# Side-chain swaps in a nanobody against a bacterial cytotoxin

The target was a bacterial cytotoxin, or possibly one domain of it. The site combined a helical face, from Arg4 to Asp16, with strand residues Val53 to Val59.

Target sequence: MQVRDRVKKTLRLLADNPHHPSLRMKKMEGTADIWEVWVSMDMRITFQIRSDVLVLRKVGKHDILKNP

Starting nanobody: QVQLQESGGGLVQAGGSLTLSCAVSGLTFIIKTVGWFRQAPGKEREFVAAIDTGDGSTYYTDSVKGRFTISRDNAKNTVFLQMNSLKPEDTAVYYCAATRFVLGDVPGNDSVYLYWGQGTQVTVSS

Co-folded model of the target and the binder:
């Protein structure tokens, strides 16, 4: 599966069921409301939750977590 | 389900103008960002422009800034790409794309766009 297809699948799951265990969603410590989910072992998505809207921040390898 | 339909492509001489339209239908209320991408033969698809359907914020790739304008007709769920001062290097198939996410730093990442149109050809002759 191409990385782009994995990201799209992850984003569809996040939109439909953010509590799905495969997402491993967690709030990032030391940040103001920045969350992460897992796309794969080495790929992450970071986002903010505002009201009922998800604001995507970064998509990439887990080193994006240095500046989420 | 969301469907996107592009229109307005065609053949134009360099220096000319075209307006592309993207009609958004279906569950339109879930769409938070609409963008345009383009793909020339043998090249990777690249970001052109995007608009936030809520606050109207716009984003452009550097090569089109000052020449292209993205806008939205809220009453008709239609997004427009006004293309002025067209160059032969603007020749491509142009795709409308949409997502249910607000896109902060990633409006140019095509992986975050969940719905895609079929494309419209723009050809700019020298």
């Amino acid at each position: 599966m191409q990385v782009r297809d994995r990201v799209k699948k992850t984003l569809r799951l996040l939109a439909d069921n953010p509590h799905h265990p495969s997402l491993r969603m967690k709030k990032m410590e030391g940040t103001a409301d920045i969350w992460e989910v897992w796309v794969s072992m080495d790929m992450r998505i970071t986002f903010q939750i505002r009201s009922d809207v998800l604001v995507l921040r970064k998509v990439g390898k887990h080193d994006i977590l240095k500046n989420p | 389900q969301v469907q996107l339909q592009e229109s307005g492509g065609g053949l134009v001489q360099a220096g000319g103008s075209l307006t592309l339209s993207c009609a958004v239908s279906g569950l339109t209320f879930i769409i938070k960002t609409v963008g345009w991408f383009r793909q020339a033969p043998g090249k990777e698809r690249e970001f052109v422009a995007a608009i936030d359907t809520g606050d109207g914020s716009t984003y452009y790739t550097d090569s089109v800034k000052g020449r292209f304008t993205i806008s939205r007709d809220n009453a008709k769920n239609t997004v427009f790409l006004q293309m002025n001062s067209l160059k032969p290097e603007d020749t491509a198939v142009y795709y409308c794309a949409a997502t249910r996410f607000v896109l902060g730093d990633v409006p140019g990442n095509d992986s975050v766009y969940l719905y895609w149109g079929q494309g419209t050809q723009v050809t700019v002759s020298s």

The nanobody engaged this site mainly through its CDR3 loop. Numbering runs sequentially along each chain, without an antibody scheme. All structures and binding effects here were computed, and none was measured. Each variant was built on and compared with the best design so far, called the template.

## Val102 to Tyr

The binder's Val102, in CDR3, lay against target Val53 and Val55 and made backbone hydrogen bonds to Leu54 and Leu56. With Tyr there, predicted binding was on par with the template, which stayed. The ring kept the same contacts, suggesting that extra bulk added little to this backbone pairing.

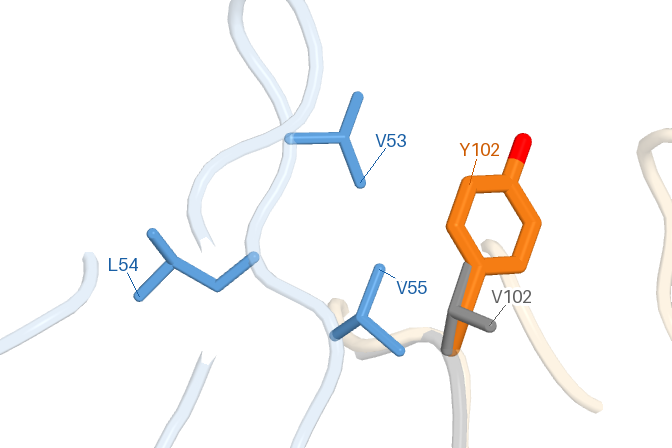
Val102 to Tyr beside target Val53, Leu54 and Val55, with the old side chain gray, the new one orange and target residues blue. These views use one predicted model apiece and draw its polar contacts as dashes; only those that persist from model to model count as bonds in the text.

## Ile30 to Ser and Val102 to Arg

The binder's Ile30, in CDR1, had no steady target contact, while Val102 paired with the strand. The predicted affinity conferred by Ser30 and Arg102 exceeded the template's, and both were carried forward. Ser30 stayed clear of the target, Arg102 kept valine's contacts, and binder Phe101 reached target Leu14. These contacts hardly explain the gain, and neither swap can be credited alone.

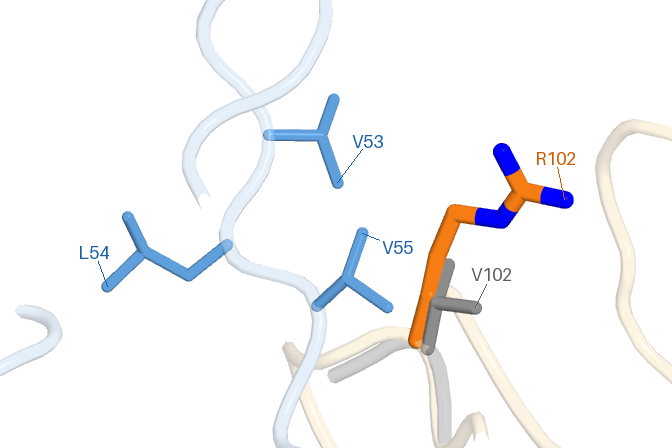
Val102 to Arg beside target Val53, Leu54 and Val55.

## Val112 to Leu

The binder's Val112 sat between helix and strand, on target Leu11 and Leu56. Modelling placed the Leu variant level with the template, so it was not kept. Leucine also reached target Val59, apparently fitting this hydrophobic patch without improving on valine.

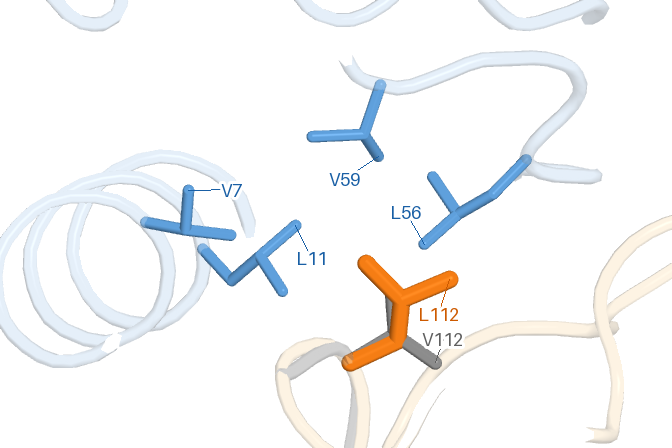
Val112 to Leu with target Val7, Leu11, Leu56 and Val59.

## Leu103 to Arg and Leu114 to Gly

The binder's Leu103 rested on target Leu56, and Leu114 lay against Arg12, hydrogen bonding to it through the backbone. With Arg103 and Gly114, predicted binding came out far weaker, and the template stood. No reliable pose emerged. Putting charge against a leucine or stripping the side chain beside the helix could each have been responsible.

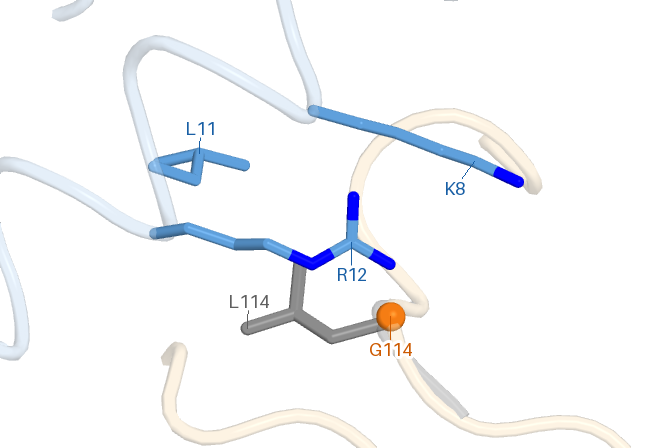
Leu114 to Gly, laid onto the earlier design's pose, with target Lys8, Leu11 and Arg12.

## Gly104 to Val

The binder's Gly104 offered only a backbone hydrogen bond to target Leu56. Carrying Val instead, the nanobody showed a predicted gain in affinity and became the template. Val104 kept that bond and leaned on target Arg57. Binder Asp105 gained a backbone bond to Arg57 and contact with Lys58, although Phe101 lost Leu14. Valine favors an extended backbone, so it probably helped the loop pair further along the strand.

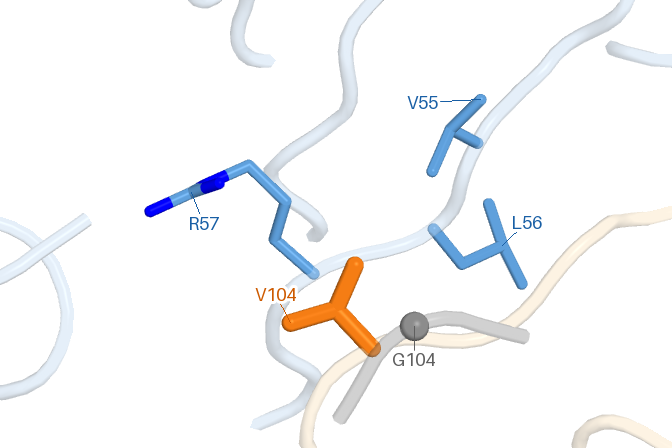
Gly104 to Val beside target Val55, Leu56 and Arg57.

## Ser111 to Glu

The binder's Ser111 touched Arg4 and Val7 on the target helix. Taken alone, the Glu variant was expected to bind about as tightly as the template, and was set aside. Glu111 formed a salt bridge with Arg4 and Phe101 regained Leu14, but the binder's framework Arg45 now lay near Arg4 too. That repulsion may have offset the bridge.

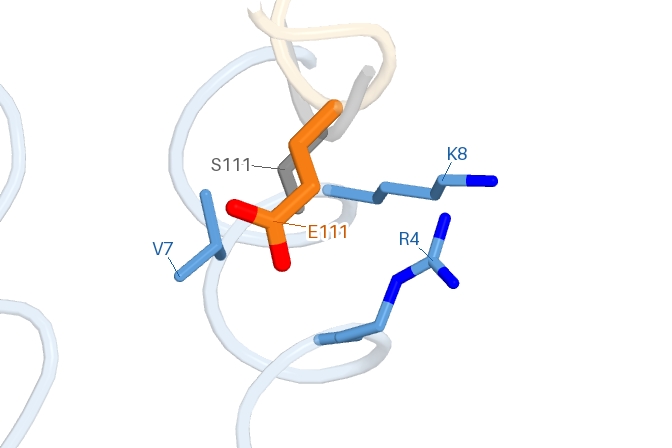
Ser111 to Glu with target Arg4, Val7 and Lys8.

## Val112 to Leu and Leu114 to Val

The binder's Val112 contacted target Leu11 and Leu56, and Leu114 contacted Arg12. With Leu112 and Val114, the prediction was a far poorer binder, and both were dropped. The complex could not be placed with confidence. Since Leu112 had been tolerated on an earlier template, suspicion falls on the shorter Val114, or on the combination.

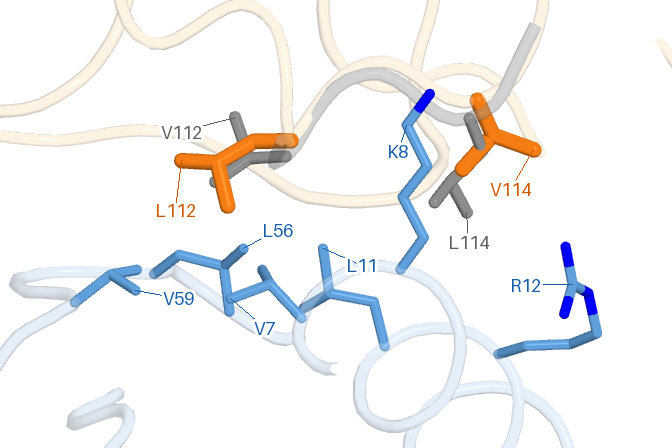
Val112 to Leu and Leu114 to Val with target Val7, Lys8, Leu11, Arg12, Leu56 and Val59.

## Asn109 to Leu and Ser111 to Glu

The binder's Asn109 only grazed target Val59, while Ser111 met Arg4 and Val7. The computed affinity with Leu109 and Glu111 exceeded the template's, and this variant took over. Leu109 settled onto Val59, Glu111 bridged to Arg4 and reached Lys8, and Phe101 recovered Leu14. Glu111 alone had been neutral, so the new hydrophobic contact probably mattered, by itself or together with the glutamate.

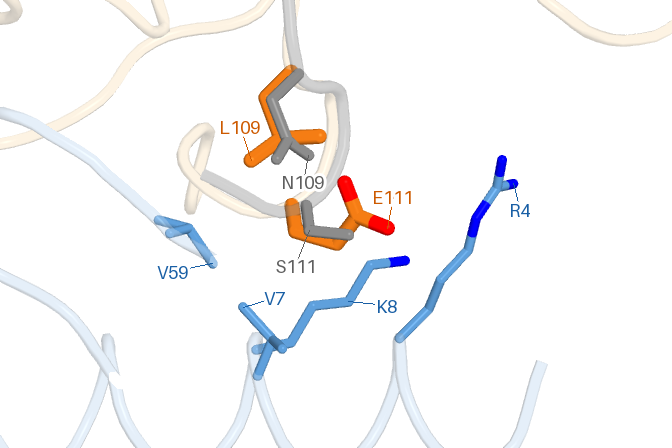
Ser111 to Glu and Asn109 to Leu with target Arg4, Val7, Lys8 and Val59.

## Arg102 to Pro and Asp110 to Asn

The binder's Arg102 made backbone bonds to target Leu54 and Leu56, whereas Asp110 only brushed Arg4. Modelling put the variant with Pro102 and Asn110 far below the template, which stayed. The Leu54 bond vanished, as expected for proline, which has no amide hydrogen to donate. Asn110 skimmed target Lys8, while binder Glu111 lost Lys8 and binder Lys32 lost Val53. Broken strand pairing is a likely cause, though removing an acid near the basic helix may have contributed.

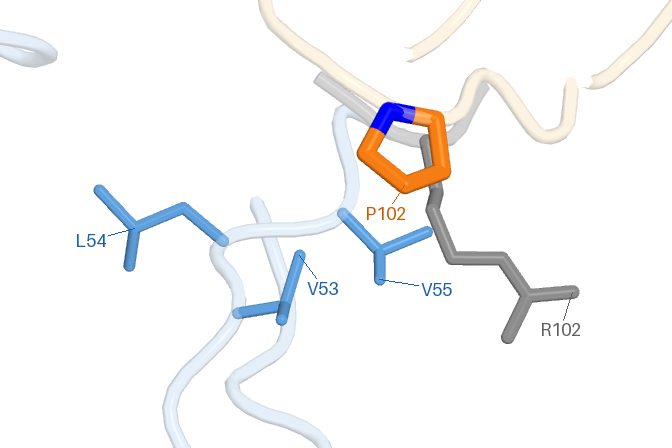
Arg102 to Pro beside target Val53, Leu54 and Val55.

## Phe101 to Leu

The binder's Phe101 nestled among target Leu11, Leu14, Ala15, Leu54 and Leu56. With Leu, computed binding came out far weaker, and the swap was discarded. No dependable pose was found. Leucine is hydrophobic too, but presumably too small to span helix and strand as the ring did.

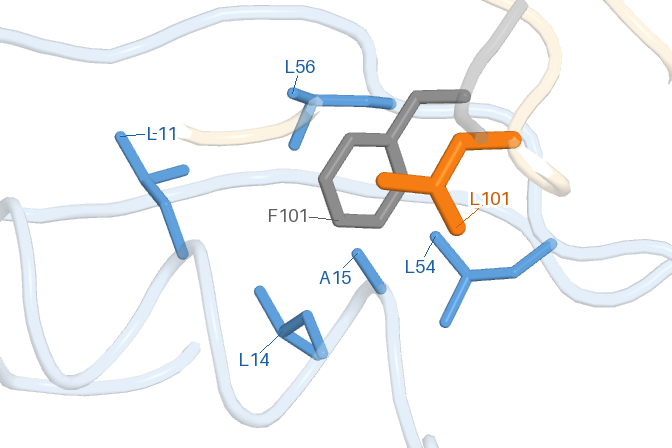
Phe101 to Leu among target Leu11, Leu14, Ala15, Leu54 and Leu56.

## Arg102 to Tyr and Leu109 to Val

The binder's Arg102 lay over target Val53 and Val55, and Leu109 over Val59. Carrying Tyr102 and Val109, the nanobody showed a predicted loss of affinity, so the template remained. Tyr102 preserved the strand contacts and binder Val106 picked up Leu56, but Val109 fell short of Val59. That gap plausibly hurt, although losing Arg102 may also have counted.

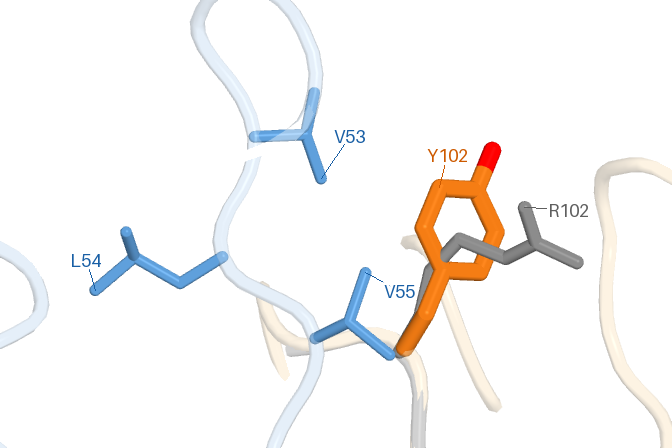
Arg102 to Tyr beside target Val53, Leu54 and Val55.

## Glu111 to Asn

The binder's Glu111 touched target Arg4, Val7 and Lys8, with a salt bridge to Arg4. Taken alone, the Asn variant was predicted to bind less tightly, and was not kept. Shorter and uncharged, Asn111 retained only Val7. Glutamate's reach and charge seemed useful on this template, even though it had merely matched serine before Leu109 arrived.

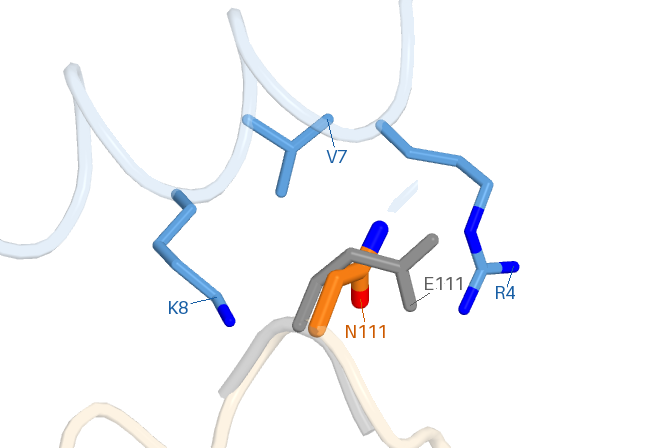
Glu111 to Asn with target Arg4, Val7 and Lys8.

## Arg100 to Trp and Leu109 to Phe

The binder's Arg100 touched target Ala15 and formed a salt bridge with Asp16, while Leu109 covered Val59. Trp100 and Phe109 gave a poorer predicted binder, leaving the template unchanged. Trp100 kept Ala15 but could not pair with Asp16, Phe109 scarcely met Val59, and binder Glu111 lost its bridge to Arg4. Either ring could have caused the decline.

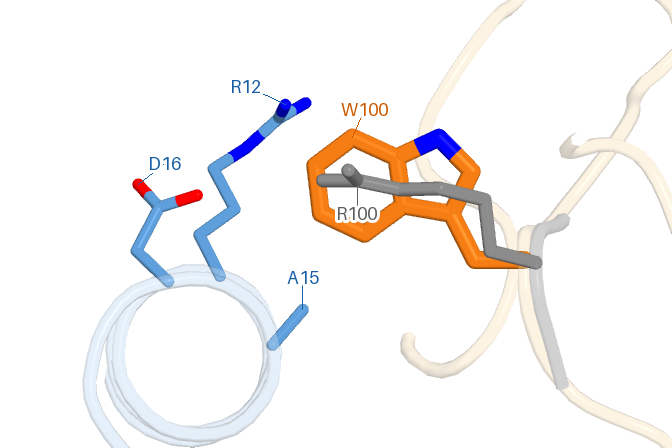
Arg100 to Trp with target Arg12, Ala15 and Asp16.

## Phe101 to Met and Val104 to Met

The binder's Phe101 spanned the target's helix and strand, and Val104 met Leu56 and Arg57. The modelled affinity with both methionines trailed the template's, and neither was retained. Met104 kept valine's contacts, but Met101 held only Leu54 and Leu56, letting go of the helix. Binder Val106 gained Leu56, and Arg45 approached the like-charged target Arg4. The missing ring is the likelier culprit, given the Leu101 result.

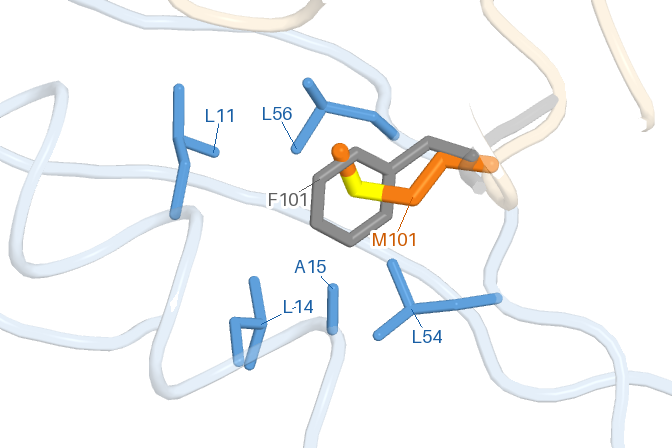
Phe101 to Met among target Leu11, Leu14, Ala15, Leu54 and Leu56.

## Lys32 to Arg and Leu103 to Pro

The binder's Lys32, in CDR1, touched target Val53, and Leu103 touched Leu56. The calculation placed the variant with Arg32 and Pro103 far below the template, which stood. Arg32 kept Val53, but Pro103 nearly lost Leu56. Nearby, binder Arg102 lost Val53, Val104 shifted from Arg57 to Val55, and Asp105 lost its backbone bond to Arg57. This suggests that proline distorted the paired segment, though it was not tested alone.

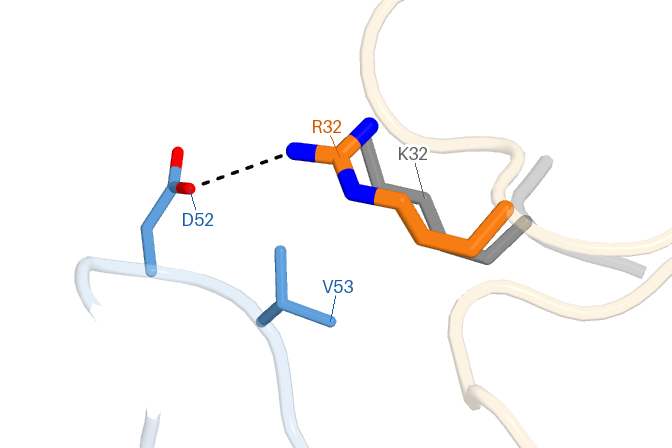
Lys32 to Arg beside target Asp52 and Val53.

## Leu103 to Tyr

Here only the binder's Leu103, lying on target Leu56, was swapped. With Tyr, predicted binding came out far weaker, and the template was kept. The pose was too uncertain to read contacts from. Together with the Arg and Pro variants, this suggests a snug position that suits leucine's shape and nonpolar character.

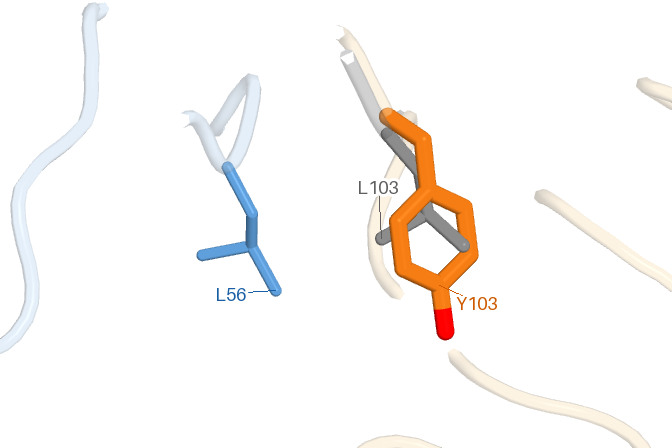
Leu103 to Tyr beside target Leu56.

## What this target wants from a binder

The best design carried Ile30 to Ser, Val102 to Arg, Gly104 to Val, Asn109 to Leu and Ser111 to Glu. It was predicted to bind far better than the starting nanobody, with a confidently modelled interface.

Final sequence: QVQLQESGGGLVQAGGSLTLSCAVSGLTFSIKTVGWFRQAPGKEREFVAAIDTGDGSTYYTDSVKGRFTISRDNAKNTVFLQMNSLKPEDTAVYYCAATRFRLVDVPGLDEVYLYWGQGTQVTVSS

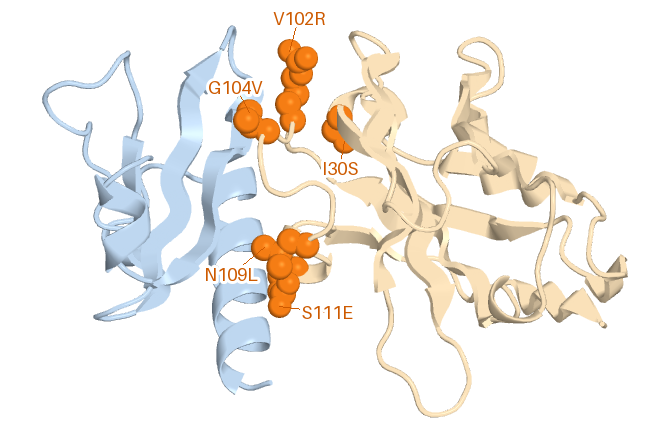
The final complex, with the target pale blue, the binder pale orange and side chains that differ from the start as orange spheres.

The predictions favor a CDR3 whose residues 102 to 105 pair with the target strand, with valine rather than glycine at 104. Binder position 102 accepted varied side chains while its backbone bonds survived. The hydrophobic surface appears to want Phe101 spanning helix and strand, Leu103 on target Leu56, Leu109 on Val59, and valine or leucine at 112.

Along the helix, the predictions favor Glu111 near target Arg4 when Leu109 is present. They also support keeping Arg100 opposite Asp16 and Leu114 against Arg12, though both were changed only in paired swaps. They argue against proline in the paired segment, a smaller or more flexible residue at 101, bulk or charge at 103, and shortening the side chains at 109 or 114.